Q: The target is a MOSC domain-containing protein, with this sequence: MTDGTVVALSRSSTHTFRKDRKEELQFTEGHGIEGDAHAGKKVKHRSRVKKDPNAPNLRQVHLIHEELFHFLSSEYNISVQPGFMGENVTTAGIDLLELPTGAILKLGNEVTIQVTGLRNPCNQLNSIDPTLMSRVLQKQDDGSIIRLAGIMAIVLKGGKVQVNDYVSVELPEGPHNPLKPV

The starting design is a 65-residue minibinder: MKKELIKKLSSDDAEAFLYRKGDGYLLKLIIGDRTKYVEIKYPSMNAIKIYFRLFGIDYKALKER

A model of the two together, with the target as the first chain:
Amino acid sequence: MTDGTVVALSRSSTHTFRKDRKEELQFTEGHGIEGDAHAGKKVKHRSRVKKDPNAPNLRQVHLIHEELFHFLSSEYNISVQPGFMGENVTTAGIDLLELPTGAILKLGNEVTIQVTGLRNPCNQLNSIDPTLMSRVLQKQDDGSIIRLAGIMAIVLKGGKVQVNDYVSVELPEGPHNPLKPV
Amino acid sequence: MKKELIKKLSSDDAEAFLYRKGDGYLLKLIIGDRTKYVEIKYPSMNAIKIYFRLFGIDYKALKER
């Protein structure tokens, strides 16, 4: 059963903010995306390396649904192209933010990833538009925070993903937990 | 450009209209006294629900007409 579509793919060999568009990406089990600076089995952010250098990398793949970009354009006149917010996989037709922790996404015929949490937006988003950070990290009146900048995942089964591949969702067994920042 | 209505969803305080427009689609959302337009290429019920949630509309209350 297909739930959505891969509309764009992006990667960067450096720890740059924006990623470059590609027609296909190679995913490696437990590692991430070939040629992407965030690939690896262990944490790579310096503060997390100092805390626990052997902690598993839970941020191997970053996904954003393209509906966010159209919403930002329509509501705030902010133009964001795929890869500009650092995501590897841009989807259509899947509400990524409603997925429970541990949901399985099948990308095309070969690749399986597991959702680990929400992407924490960073201040570098404001280089696109000075208000963009506040549009995707929204503090509510009750003190809760809504994060719209997509989700993070790990690679369970590797392979190739191409633009226009289908995406399907398998929900985890047992009680479902909402996503938290990872 | 002429547009052709394909689908309408409504609730007590929101309506959505999906039109075919050229080689793409136009989504018109009426939310209270506001009207919003979104041009889209990959229309689906799931995509429409994502837009509703982004605009703060509870799509579970919306019904197709």
């Amino acid at each position: 059963m297909t739930d959505g579509t891969v509309v764009a793919l992006s990667r960067s060999s450096t720890h740059t903010f924006r990623k470059d568009r590609k027609e296909e990406l190679q995913f490696t089990e437990g590692h991430g995306i070939e040629g992407d600076a965030h690939a690896g089995k262990k944490v790579k952010h310096r503060s997390r390396v100092k805390k626990d250098p052997n902690a598993p990398n839970l941020r191997q793949v970053h996904l954003i649904h393209e509906e966010l970009f159209h919403f930002l354009s329509s509501e705030y006149n902010i133009s964001v192209q795929p890869g500009f917010m650092g995501e590897n996989v841009t989807t259509a037709g899947i509400d990524l933010l409603e997925l429970p922790t541990g949901a399985i996404l099948k990308l095309g015929n070969e690749v399986t990833i597991q959702v680990t949490g929400l992407r924490n937006p960073c201040n570098q988003l404001n280089s696109i538009d000075p208000t963009l950070m506040s549009r995707v990290l929204q503090k509510q009146d009750d003190g809760s925070i809504i994060r719209l900048a997509g989700i993070m995942a790990i690679v369970l089964k590797g392979g190739k993903v191409q633009v226009n591949d289908y995406v399907s969702v398998e929900l985890p067994e047992g009680p479902h937990n909402p996503l938290k920042p990872v | 450009m002429k547009k052709e209505l394909i689908k309408k969803l409504s609730s007590d305080d929101a309506e959505a209209f999906l039109y075919r427009k050229g080689d793409g689609y136009l989504l018109k959302l009426i939310i209270g006294d506001r009207t919003k337009y979104v041009e889209i290429k990959y229309p689906s019920m799931n995509a429409i629900k994502i837009y509703f949630r982004l605009f703060g509309i509870d799509y579970k209350a919306l019904k197709e007409r």

How does it sit on the target?

A: Every structure and binding effect here is computed, not measured. The binder's helix lays Ile50, Tyr51, Leu54 and Phe55 against a target surface that includes Glu67, His70, Phe71 and Ile94. Binder Arg53 forms salt bridges with target Asp95 and Glu98, while Lys36, on the binder's fourth strand, pairs with target Glu75.

Q: What does R53E/F55I do in the helix?

A: It is predicted to be severely damaging, and the mutant cannot be placed reliably. Glutamate probably repels target Asp95 and Glu98, which arginine attracts, and isoleucine may cover target Phe71 and Glu75 less well than phenylalanine. The effects cannot be separated.

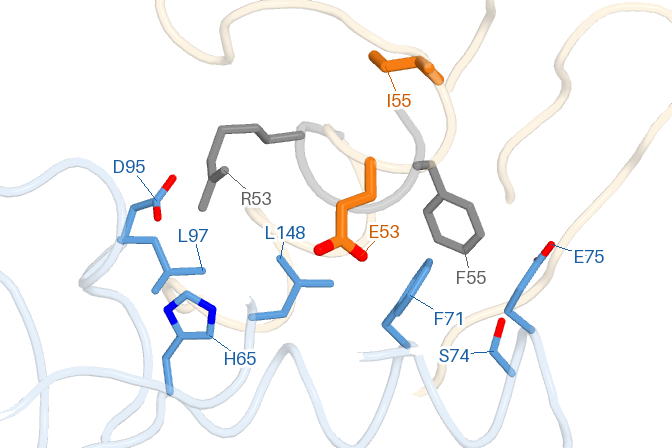
R53E/F55I is overlaid on the earlier pose near target Phe71, Glu75 and Asp95, with old side chains gray, new ones orange and target residues blue. Only one of the repeated predictions is pictured each time, with dashes for its possible hydrogen bonds; the text follows the consensus of the predictions, so the two can differ.

Q: And K41T, in the loop after the fourth strand?

A: Predicted binding is much stronger than for the start. Lysine has no lasting partner, whereas threonine hydrogen-bonds to target Glu66, suggesting that a short hydroxyl suits this spot. Binder Tyr42 also shifts from target Val7 toward Thr5 and Gly93. This becomes the best design so far.

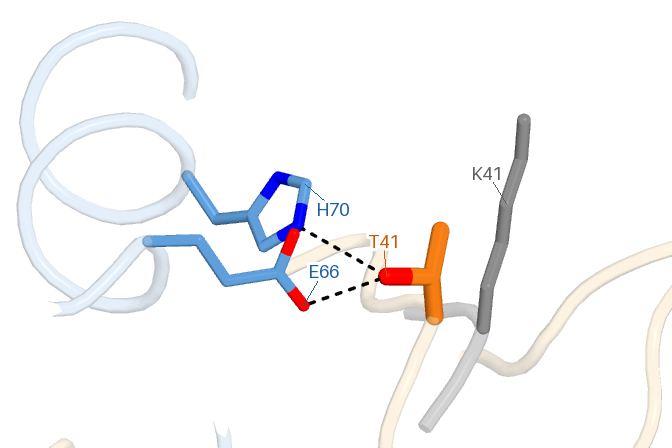
K41T is shown beside target Glu66 and His70.

Q: What about adding F55Y to the helix?

A: It is predicted to be tolerated. The ring still rests against target Phe71 and Glu75, and the new hydroxyl hydrogen-bonds to Glu75, perhaps only repaying the cost of displacing water. The binder keeps Phe55.

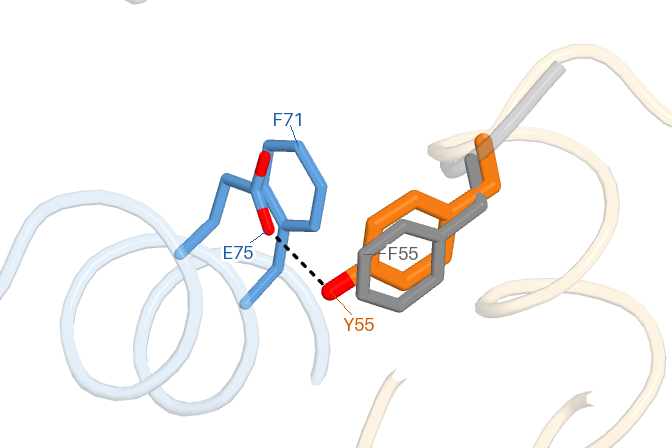
F55Y appears with target Phe71 and Glu75.

Q: How does E39A, on the fourth strand, fare?

A: Predicted binding is essentially unchanged. Glutamate and alanine both merely graze target His70, so this side chain seems to contribute little. The mutation is not kept.

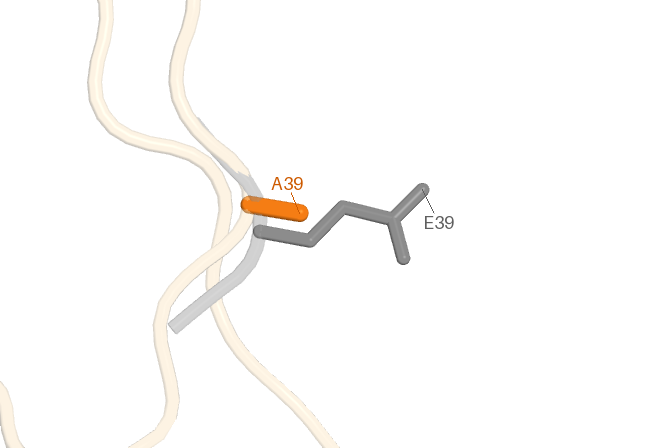
E39A is shown with no target residue near enough to draw.

Q: What happens with Y42D/A47S, in the loop and helix?

A: The pair is computed to be favorable and is carried forward. Binder Ser47 keeps alanine's contact with target Glu67 and adds a hydrogen bond to it. Binder Asp42 gives up tyrosine's contact with target Thr5, stays against Ala92 and hydrogen-bonds to the Gly93 backbone, though it sits near the like charge of Glu67. The new bonds may outweigh that repulsion, but neither mutation can be credited alone.

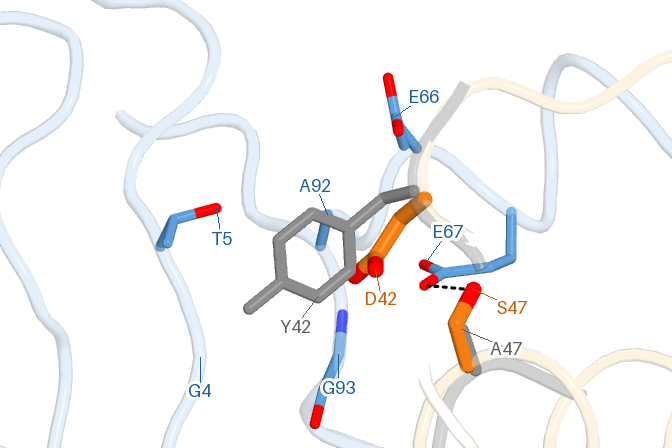
Y42D/A47S is shown among target Thr5, Glu67, Ala92 and Gly93.

Q: And I50N, in the helix?

A: The calculation strongly disfavors it and finds no dependable bound arrangement. Isoleucine nestles among target His65, Glu67, Ile94 and Asp95. Asparagine probably sacrifices that nonpolar packing and buries an amide without suitable partners.

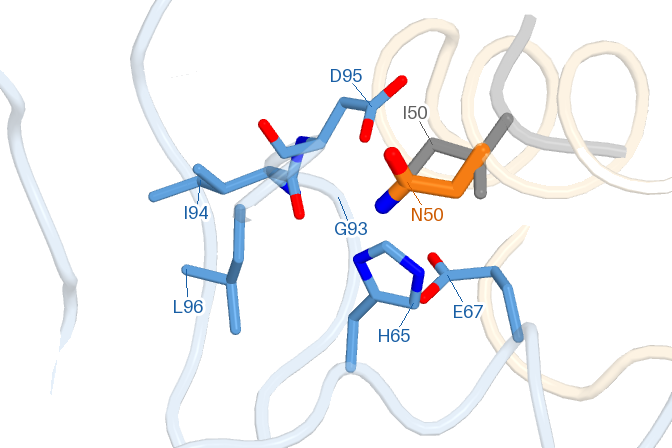
I50N is overlaid on the earlier pose near target His65, Glu67, Ile94 and Asp95.

Q: What of V38S/L54F, in the fourth strand and helix?

A: This mutant is a far poorer predicted binder. Valine lies against target His70 and Ser74, while serine only brushes the latter. Phenylalanine retains leucine's contacts and reaches target His65. Binder Arg53 loses its salt bridge to target Glu98, which gains a hydrogen bond from binder Tyr59. Lost strand packing, crowding by the ring, or both could be responsible.

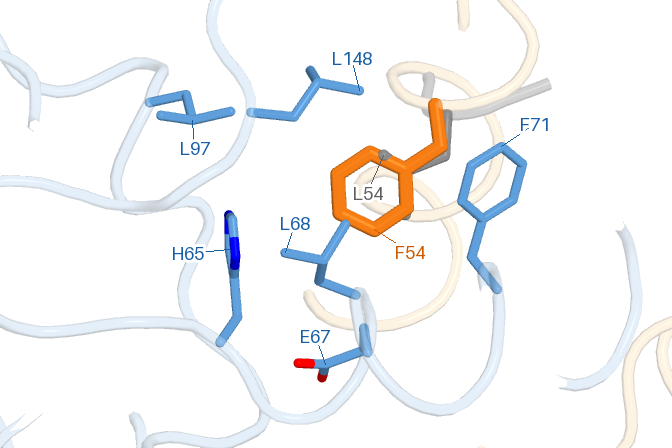
L54F is shown among target His65, Glu67, Leu68, Phe71 and Leu148.

Q: And L54I by itself?

A: Predicted binding is weaker. Leucine touches target Glu67, Leu68, Phe71 and Leu148, but isoleucine reaches only Phe71. The side chains are equal in size, so branching close to the backbone is the likely problem.

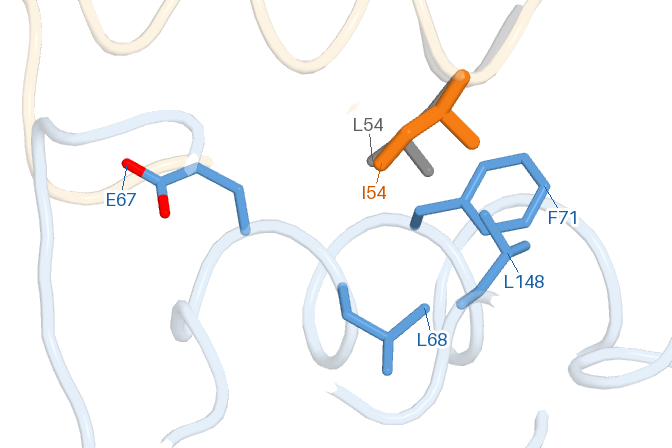
L54I appears with target Glu67, Leu68, Phe71 and Leu148.

Q: What does S47T do in the helix?

A: It is computed to be highly unfavorable. Threonine still touches target Glu67 but loses serine's hydrogen bond, and binder Asp42 comes away from target Ala92. A hydrogen bond from binder Thr41 to target His70 also disappears. The extra methyl may misdirect the hydroxyl and nudge the loop.

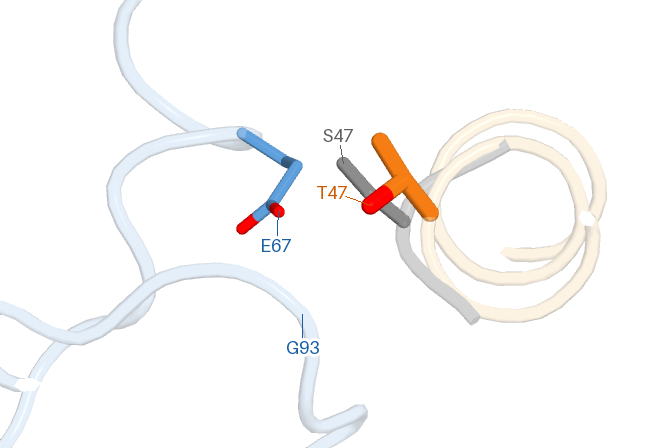
S47T is shown beside target Glu67 and Gly93.

Q: How about K36R, on the fourth strand?

A: The calculation shows no real preference. Arginine preserves the positive charge and the salt bridge to target Glu75, though not lysine's packing against it. The best design so far stays as it is.

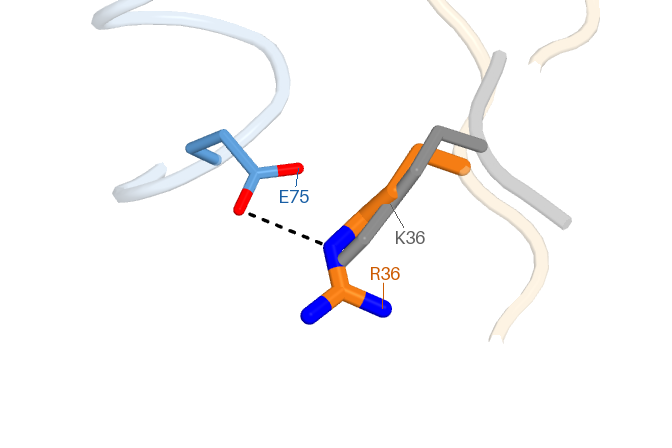
K36R appears next to target Glu75.

Q: And I40T, further along that strand?

A: It is predicted to be damaging. Either side chain only skims target His70, so direct contacts do not explain the result. Elsewhere, binder Thr41 loses its hydrogen bond to target His70 and binder Leu54 leaves target Glu67, though these shifts need not be the cause.

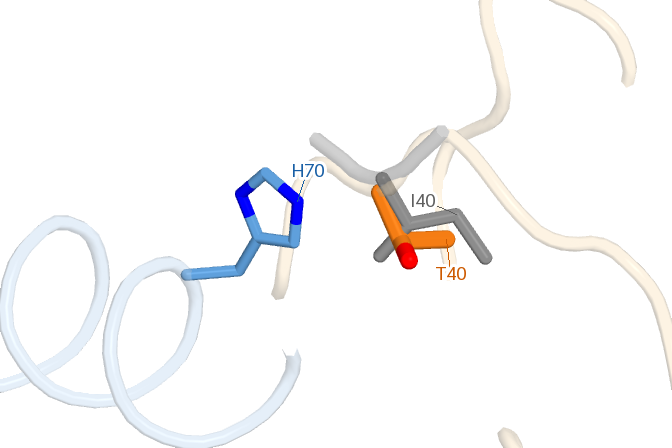
I40T is shown near target His70.

Q: What does K36V do?

A: This mutant is a better predicted binder and becomes the best design so far. Valine gives up the salt bridge to target Glu75 and scarcely reaches target Ser74, but binder Arg34 takes over the pairing. Valine's preference for strands may help too. The contacts lost with I40T vanish here as well, as does that between binder Leu54 and target Leu68, so they seem dispensable.

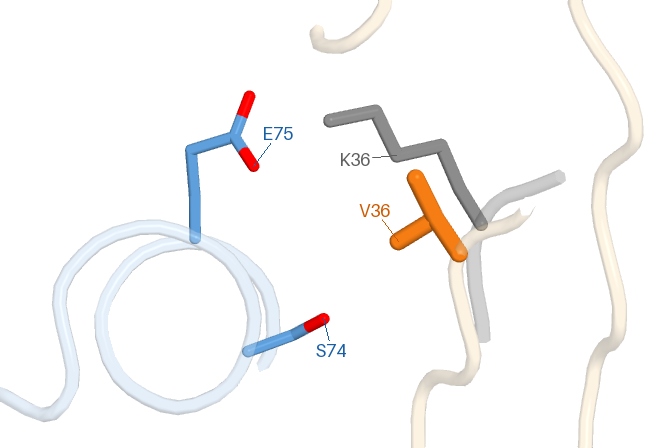
K36V appears with target Ser74 and Glu75.

Q: And Y37D, next door?

A: Predicted binding holds about level, and the mutation is not kept. This position hydrogen-bonds to target Ser74 through its backbone, which aspartate supplies just as tyrosine does.

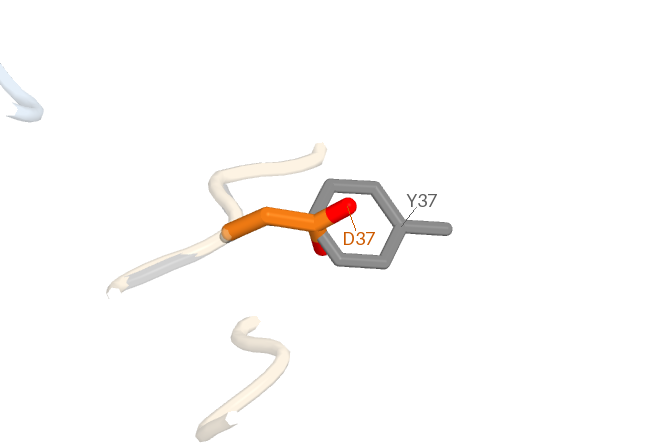
Y37D is shown with no target residue within drawing range.

Q: Back in the helix, what about F55H?

A: It is disfavored by the calculation. Histidine keeps the contacts with target Phe71 and Glu75 and hydrogen-bonds to Glu75, but binder Tyr37 loses its backbone bond to target Ser74. Since tyrosine is tolerated here, the smaller, more polar ring may be the drawback.

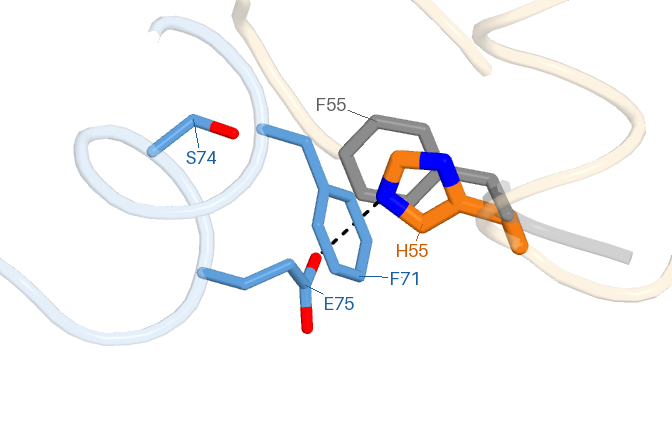
F55H is shown beside target Phe71, Ser74 and Glu75.

Q: How does D42R fare in the loop?

A: Predicted binding is much weaker. Arginine removes the like-charge encounter with target Glu67, but it leaves target Ala92 and hydrogen-bonds to target Asn164 instead. Both tyrosine and aspartate lie against Ala92, so that fit may matter more than charge.

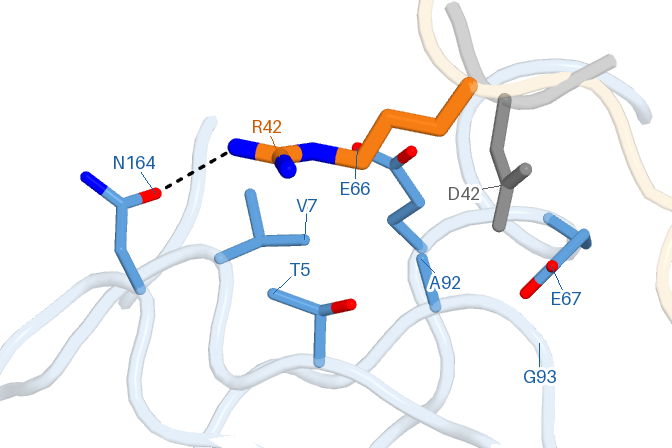
D42R appears with target Glu67, Ala92 and Asn164.

Q: And L9F, on the first strand?

A: It is computed to be neutral and is not kept. Neither side chain makes lasting contact with the target. Binder Leu54 regains contact with target Glu67, with no evident benefit.

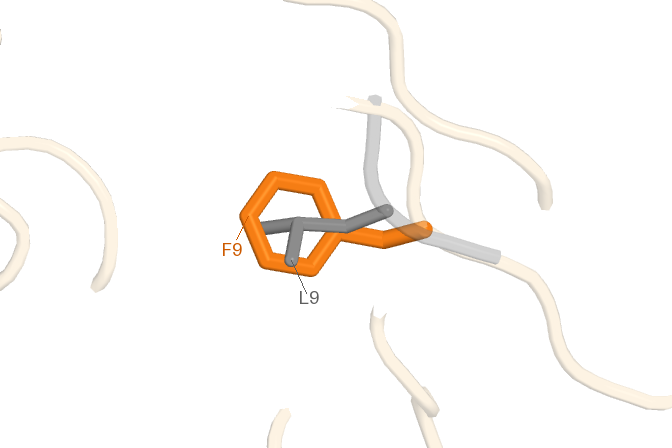
L9F is shown with no target residue close enough to include.

Q: Which design is best overall?

A: The one carrying K36V/K41T/Y42D/A47S, a far better predicted binder than the start: MKKELIKKLSSDDAEAFLYRKGDGYLLKLIIGDRTVYVEITDPSMNSIKIYFRLFGIDYKALKER

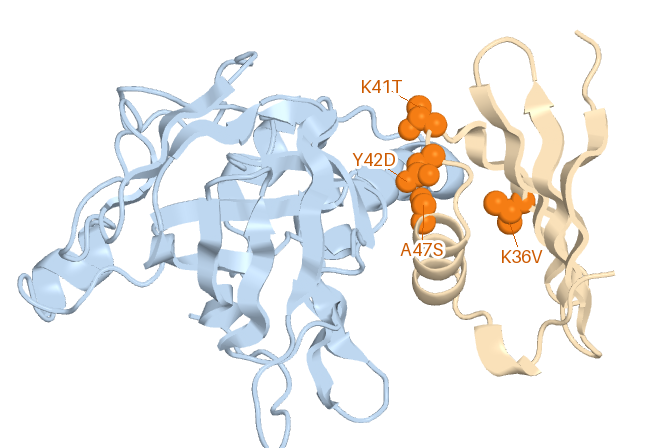
The final complex has the target in pale blue and the binder in pale orange, with side chains that differ from the start as orange spheres.

Q: What does this target want from a binder?

A: The predictions favor a closely fitted nonpolar helix face: binder Ile50 against target His65 and Ile94, binder Leu54 against target Phe71 and Leu148, and phenylalanine or tyrosine at position 55. Binder Val38 and Tyr51 cover target His70, and isoleucine is preferred to threonine at position 40.

Around that core, they favor partners for the target's acids. Binder Thr41 and Ser47 offer small hydroxyl-bearing side chains to target Glu66 and Glu67. Binder Arg53 pairs with target Asp95 and Glu98, and binder Arg34 with target Glu75.

They argue against asparagine at binder position 50, histidine at 55, branching near the backbone at 47 or 54, and probably an acid at 53. Positive charge is not favored everywhere on this acidic surface: at binder position 42, an aspartate resting on target Ala92 is predicted to do far better than arginine.